# Nanobody design against a Chitinophaga helix-turn-helix transcriptional regulator

Target sequence: MKINYSSTLSWLRKRKCYTQQQVADYVHVSRPTYVSWEQNTGDLPLSKMVLLAQLYELSLTQFVNLILAENDIHPAEQAQGEILLMNISKDIAQIKELLSNASQTPPTIE

Starting nanobody, numbered sequentially along its chain: QVQLQESGGGLVQPGGSLRLSCAASGTIRLEYLAGWYRQAPGKERELVASILFDDSTFYAESVEGRFTISRDNVKNTLYLQMNSLKPEDTAMYYCRDWRDRSWGQGTQVTVSS

Co-folded model of the target and the binder:
Amino acid sequence: MKINYSSTLSWLRKRKCYTQQQVADYVHVSRPTYVSWEQNTGDLPLSKMVLLAQLYELSLTQFVNLILAENDIHPAEQAQGEILLMNISKDIAQIKELLSNASQTPPTIE
Amino acid sequence: QVQLQESGGGLVQPGGSLRLSCAASGTIRLEYLAGWYRQAPGKERELVASILFDDSTFYAESVEGRFTISRDNVKNTLYLQMNSLKPEDTAMYYCRDWRDRSWGQGTQVTVSS
């Protein structure tokens, strides 16, 4: 089953009056790569979904819920998918915390 | 089978007001992300206004301050209040959720003196 996210991306971008280049710059990809996501011809990596959610001031769960609803996922399947995405979001939050600590002097522990 | 039904269009003089309504069937939900598009003859369709699940709104620059989008999630109905109408607002107006892949018939708004 292919997951479509093109409408979610396009509507969110237009609501902020961003160009495709501006979004591509924010998520650190080329404009053609971003355009492929809006056309649903390229794969949107999970790491870039995190950045897109941040750009649009949504939680990752809220952002993914729009994508799931775009695909008419049933409430029971949506609940299972939300549980899986919550676990992934938790892991991403831990990774982001570890990366932030790695870019800083380690905390002094007394 | 019509899942989105736009209404409330008509002929109005410049400076007038209209209120558009969009009734959605039980299989269409406007609670996530929905909005209004318009298409004037010979022009591309444009997003006029949208409303997100947190009730935050967007308006195209050409209509900001004059149009107001609102939603009633209990009635599954979307509204567009259009004030201070101008001839350039003349278009067919369409209600959509963000995932709808087909266009309905729309409602015609005509502003002429």

All structures here are predictions, and every binding outcome is computed from them rather than measured.

## The surface around target W11 and R15

Step 1 tests G35R+S50I in the starting nanobody. G35, in CDR1, only grazes target W11, while S50, in CDR2, rests against target W11 and R15 and hydrogen bonds to R15.

Computed binding goes down, and the starting design remains the current lead. The variant has no reliable placement on the target. Arginine may crowd the space beside W11, and isoleucine cannot make serine's side-chain hydrogen bond, so either could be responsible.

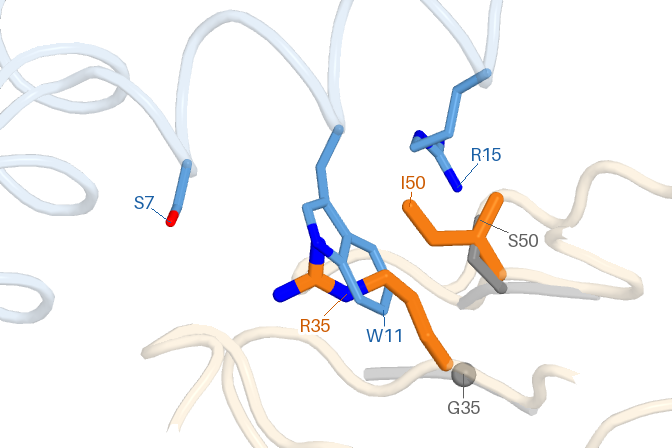
G35R+S50I, laid onto the earlier design's pose near target S7, W11 and R15, with old side chains gray, new ones orange and target residues blue. These views use one predicted model apiece and draw its polar contacts as dashes; the text follows the consensus of the predictions, so the two can differ.

Step 2 makes L33I+W98H. L33, in CDR1, touches target W11 and R15. W98, in CDR3, spreads across target S7, T8, W11, L66, A69 and E70, with a hydrogen bond to T8.

The result is a predicted gain, and both substitutions enter the current lead. I33 contacts target W11 and L66. H98 stays against L66, A69 and E70 and keeps the bond to T8, while adding hydrogen bonds to the L66 backbone and from its own backbone to W11. Binder R29 and Y32 also reach target H74. A smaller, more polar ring may suit the site around 98, though the step cannot separate the two substitutions.

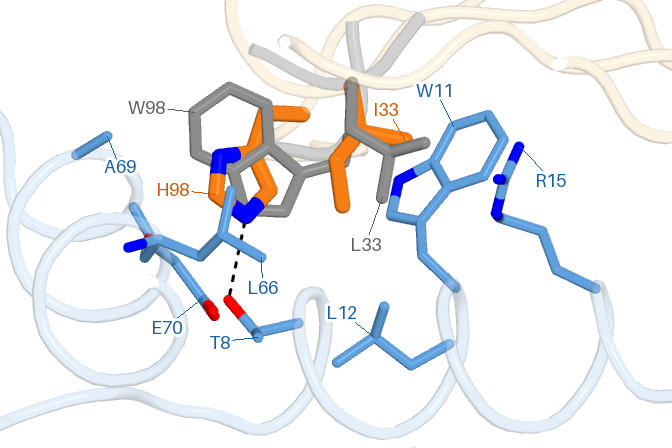
L33I+W98H with target T8, W11, L12, R15, L66, A69 and E70.

Step 3 tries Y32F+S50M. Y32, in CDR1, lies against target L66, A69 and H74 and hydrogen bonds to H74. S50 touches target W11 and bonds to R15 through both side chain and backbone.

Computed binding falls sharply, so the pair is dropped. No dependable complex emerges. Each substitution removes a hydroxyl at a position that hydrogen bonds to the target, and methionine adds bulk, any of which might explain the loss.

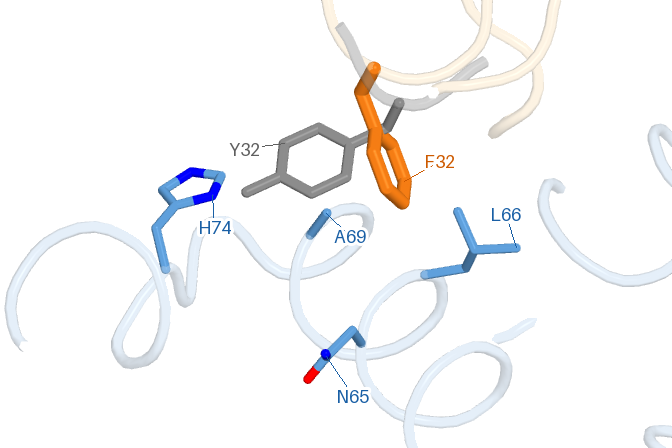
Y32F, laid onto the earlier design's pose, with target N65, L66, A69 and H74.

## The three CDRs across the target's helices and loops

Step 4 combines R29S+F58D+H98W. R29, in CDR1, touches target H74 and forms a salt bridge with E77. F58, in CDR2, rests on target R15 and C17, and H98 makes its hydrogen bonds to target T8, W11 and L66.

This is a predicted loss, leaving the current lead unchanged. D58 forms salt bridges with target R15 and K16, but S29 has no lasting contact and Y32 leaves H74. W98 covers a broad patch without bonding to T8 or the L66 backbone. The lost interactions may outweigh the new charge pairs.

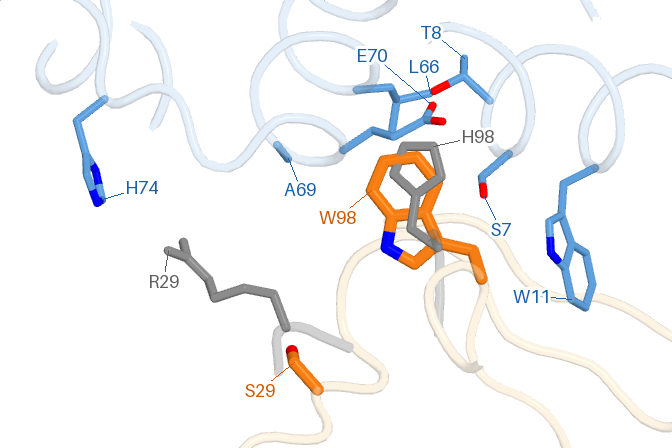
H98W and R29S with target S7, T8, W11, L66, A69, E70 and H74.

Step 5 is the single substitution I51Y, at a CDR2 residue that only brushes target R15.

Computed binding drops steeply, and I51 stays. The variant cannot be placed with confidence, and so slight a contact does not explain why. This side chain usually points into a nanobody's core, where tyrosine could disturb the support for CDR2.

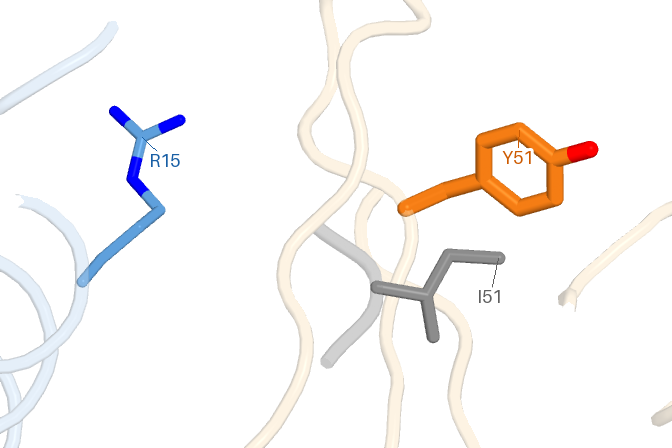
I51Y beside target R15.

Step 6 introduces I33L+F58E+R101S. I33 touches target W11 and L66, F58 lies against target R15 and C17, and R101, in CDR3, has no persistent target contact.

Computed binding goes up, and all three are carried forward. L33, the starting residue again, now meets target W11 and L12. E58 stays against target R15 and forms a salt bridge with K16, while S101 makes no stable contact. Binder L47 gains contact with target R15, L52 reaches L66, and the S56 backbone bonds to R15, although H98 loses its bonds to T8 and W11. An acid beside two basic residues is a plausible benefit, but its share is not isolated, and aspartate there was part of a loss in step 4.

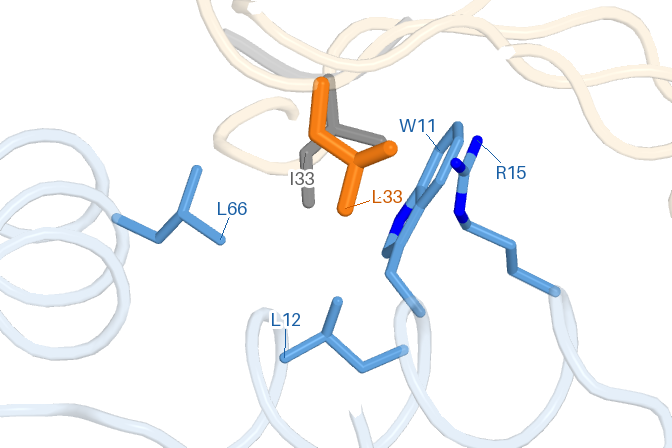
I33L with target W11, L12, R15 and L66.

Step 7 pairs F53L+H98W. F53, in CDR2, sits against target L58, Q62 and L66. H98 now touches target T8 and W11, and hydrogen bonds to the L66 backbone and, through its own backbone, to S7.

A predicted loss follows, and neither substitution is kept. L53 holds Q62 and L66 but no longer reaches target L58. W98 touches more of the target and bonds to T8 and W11, yet lacks the bond to the L66 backbone. Binder S56 also loses a hydrogen bond to R15. Less nonpolar surface at 53 or the larger ring at 98 could account for the decline.

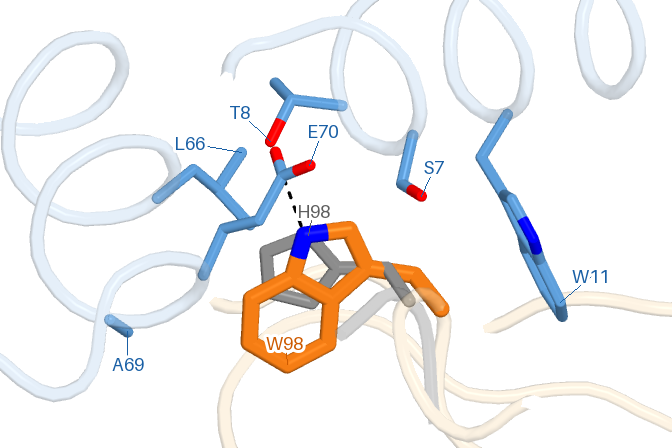
H98W with target S7, T8, W11, L66, A69 and E70.

## CDR1 and CDR2 beside target W11, R15 and K16

Step 8 changes one CDR2 residue, L52P. The leucine touches both target R15 and L66.

The predicted loss is large, and the current lead keeps L52. The modelled complex is too uncertain to read. Proline has less reach, lacks a backbone NH and restricts the chain, so it may both remove the contacts and distort the loop.

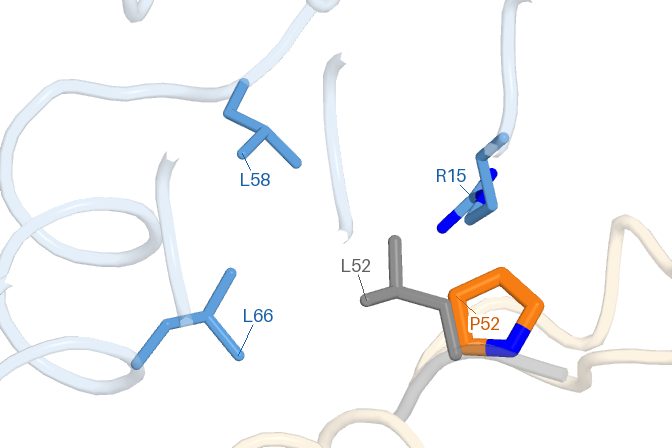
L52P with target R15, L58 and L66.

Step 9 tests G35M alone, replacing the glycine that lies at the edge of target W11.

Computed binding goes far down, with no trustworthy pose, and the substitution is discarded. Glycine probably matters for the room it leaves: a side chain here could occupy space needed by W11 or by neighboring binder residues.

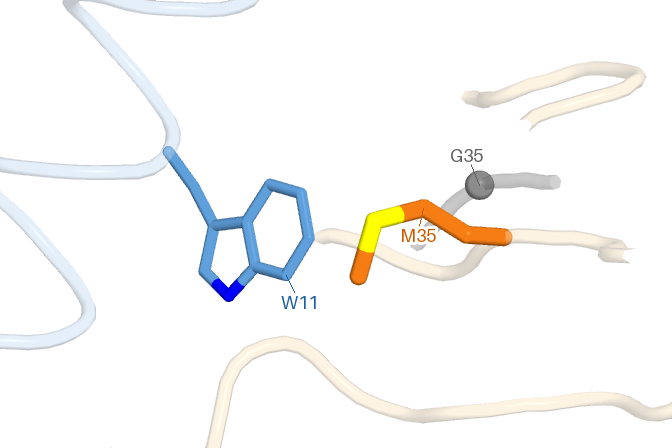
G35M beside target W11.

Step 10 brings together R29K+G35A+E58Y. In the current lead, R29 only skims target H74, G35 skims target W11, and E58 lies along target R15 with a salt bridge to K16.

The outcome is a heavy predicted loss, so none is adopted. The variant finds no convincing position on the target. Tyrosine gives up the charge that pairs with K16, and even alanine may be too large at 35, though neither is tested separately from R29K.

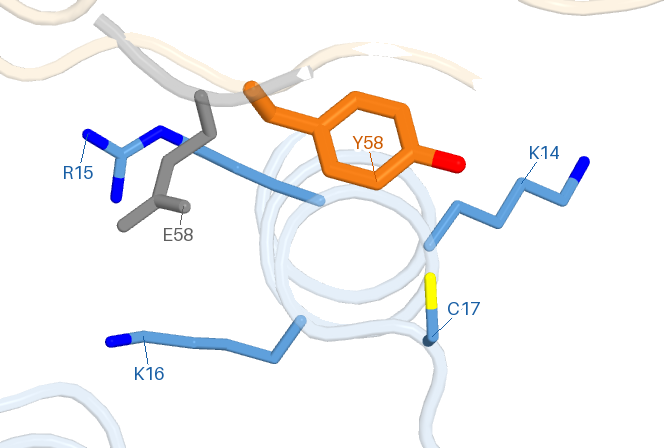
E58Y with target K14, R15, K16 and C17.

## CDR3 and the target's acidic side

Step 11 applies R29S+E58D+H98W. R29 has its faint contact with target H74, and E58 touches target R15 and pairs with K16. H98 sits by target T8 and W11, bonded to S7 and the L66 backbone.

Computed binding decreases greatly, and the current lead stands. As in step 4, S29 makes no sustained contact, D58 pairs with both R15 and K16, and W98 spreads widely without the bond to L66. Binder L33 loses target L12, L52 loses L66, and the S50 backbone loses its bond to R15. The combination may shift how the nanobody sits, at a cost the extra salt bridge does not repay.

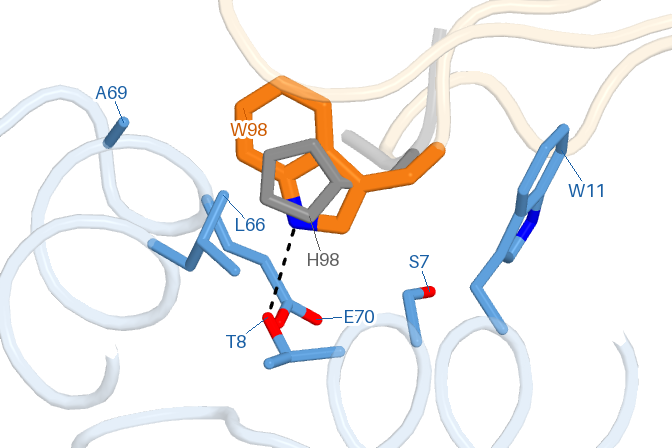
H98W among target S7, T8, W11, L66, A69 and E70.

Step 12 makes R99K in CDR3. The arginine touches target A69 and E70, hydrogen bonds to the A69 backbone and forms a salt bridge with D72.

Computed binding rises, and the variant becomes the current lead. K99 gives up A69, lies against E70 and D72, and keeps the salt bridge. Elsewhere, binder R29 regains its salt bridge with target E77. The gain belongs to this one substitution, though the contacts only partly explain it. Lysine's smaller charged group may fit these acids more easily and let CDR1 settle nearer E77.

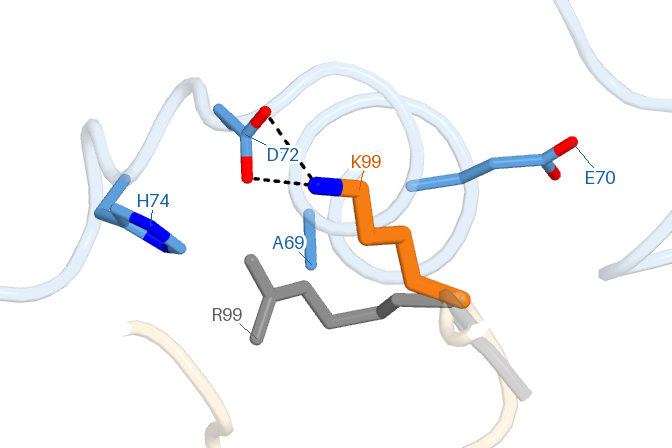
R99K with target A69, E70, D72 and H74.

## Contacts at target R15, H74 and W11

Step 13 tries S50D+S56N. Both CDR2 serines hydrogen bond to target R15 through side chain and backbone, and S50 also rests against it.

The pair gives a predicted loss and is set aside. D50 touches target W11 and R15, bonding to the first and forming a salt bridge with the second, but N56 hardly reaches R15. Binder L33 loses target L12, and L47 loses K14. Two small serines seem to hold this arginine better than the larger pair does, despite the complementary charge.

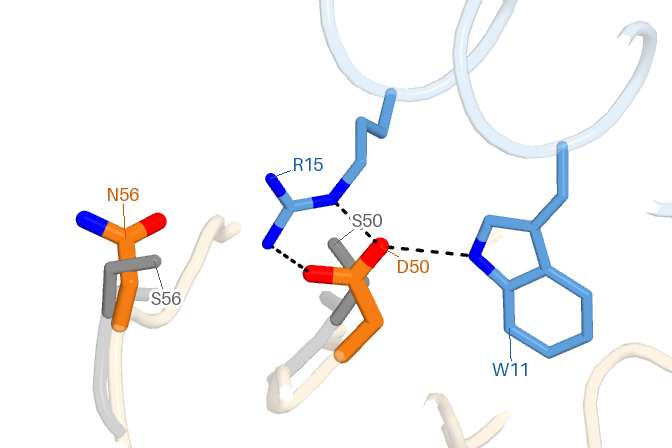
S50D+S56N with target W11 and R15.

Step 14 tests Y32F+S50N. Y32 contacts target L66, A69 and H74, with a hydrogen bond to H74, while S50 makes its bonds to target R15.

Computed binding goes down markedly, and both original residues stay. No pose is reliable enough to inspect. Asparagine is polar, so polarity at 50 does not rescue this pair. Its size, the missing tyrosine hydroxyl or both may be at fault.

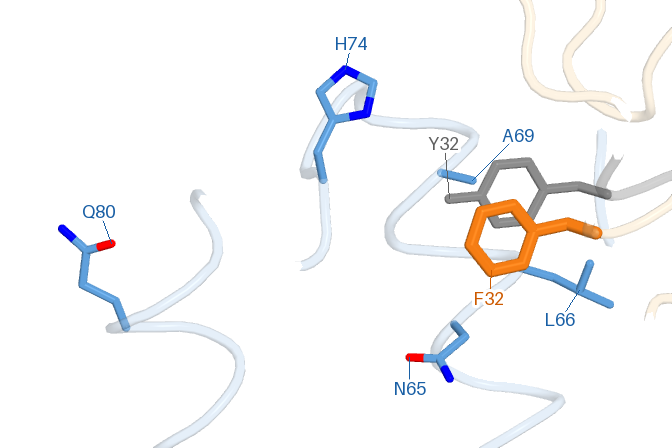
Y32F with target N65, L66, A69, H74 and Q80.

Step 15 combines R29P+Y32F+R96G. R29 now hydrogen bonds to target H74 and pairs with E77. Y32 also bonds to H74 while resting on L66 and A69, and R96, in CDR3, lies against target W11.

A large predicted loss leaves the current lead in place. The variant's position on the target is unresolved. The substitutions remove the groups that bond to H74 and E77 along with a side chain flanking W11, and proline and glycine could also reshape their loops.

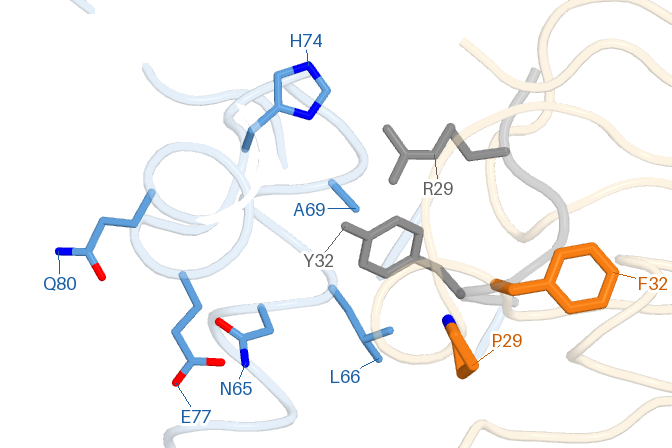
Y32F and R29P with target N65, L66, A69, H74, E77 and Q80.

Step 16 makes L33G+G35K. L33 touches target W11 and L12, and G35 has only marginal contact with W11.

Computed binding plunges, and the pair is rejected. Again there is no credible complex. The likely difficulty is that glycine removes a nonpolar contact at 33 while lysine puts bulk and charge into the space at 35.

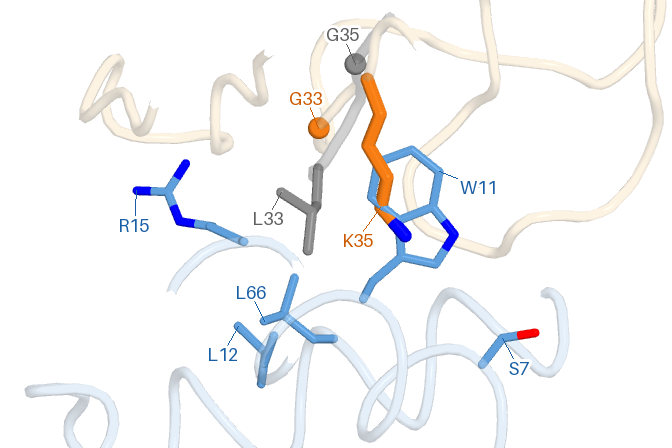
L33G+G35K, laid onto the earlier design's pose, with target S7, W11, L12, R15 and L66.

## The whole interface

The best design overall is the one from step 12, which differs from the start by F58E+W98H+R99K+R101S. Its computed binding is far above that of the starting nanobody, and its interface is predicted with confidence.

Final sequence: QVQLQESGGGLVQPGGSLRLSCAASGTIRLEYLAGWYRQAPGKERELVASILFDDSTEYAESVEGRFTISRDNVKNTLYLQMNSLKPEDTAMYYCRDHKDSSWGQGTQVTVSS

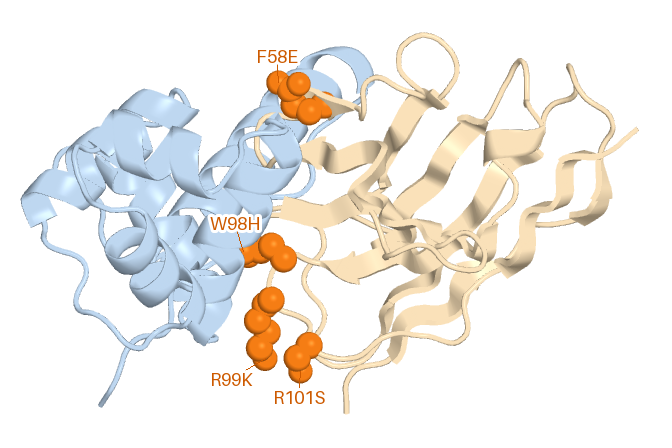
The final complex, with the target pale blue, the binder pale orange and side chains that differ from the start as orange spheres.

The predictions favor a binder that surrounds target W11 and R15 without crowding them. Binder L33, Y37, L47, R96 and H98 enclose W11, with glycine at 35 apparently leaving room. Small hydroxyl side chains at 50 and 56 hold R15, and glutamate at 58 pairs with neighboring K16. Binder Y32, L52 and F53 supply aromatic and aliphatic surface around target L66. Toward target E70, D72, H74 and E77, the favored groups are positive charges and hydrogen-bond partners: lysine at 99, arginine at 29 and the hydroxyl of Y32.

The clearest substitutions to avoid are G35M, I51Y and L52P, each a large predicted loss on its own. Other side chains at 35, larger residues at 50, phenylalanine at 32, aspartate at 58 and a return to tryptophan at 98 appear only in combinations that lower computed binding, so the case against each is less direct. Across these designs, the predictions favor close fit and well-placed polar groups over added bulk or extra salt bridges alone.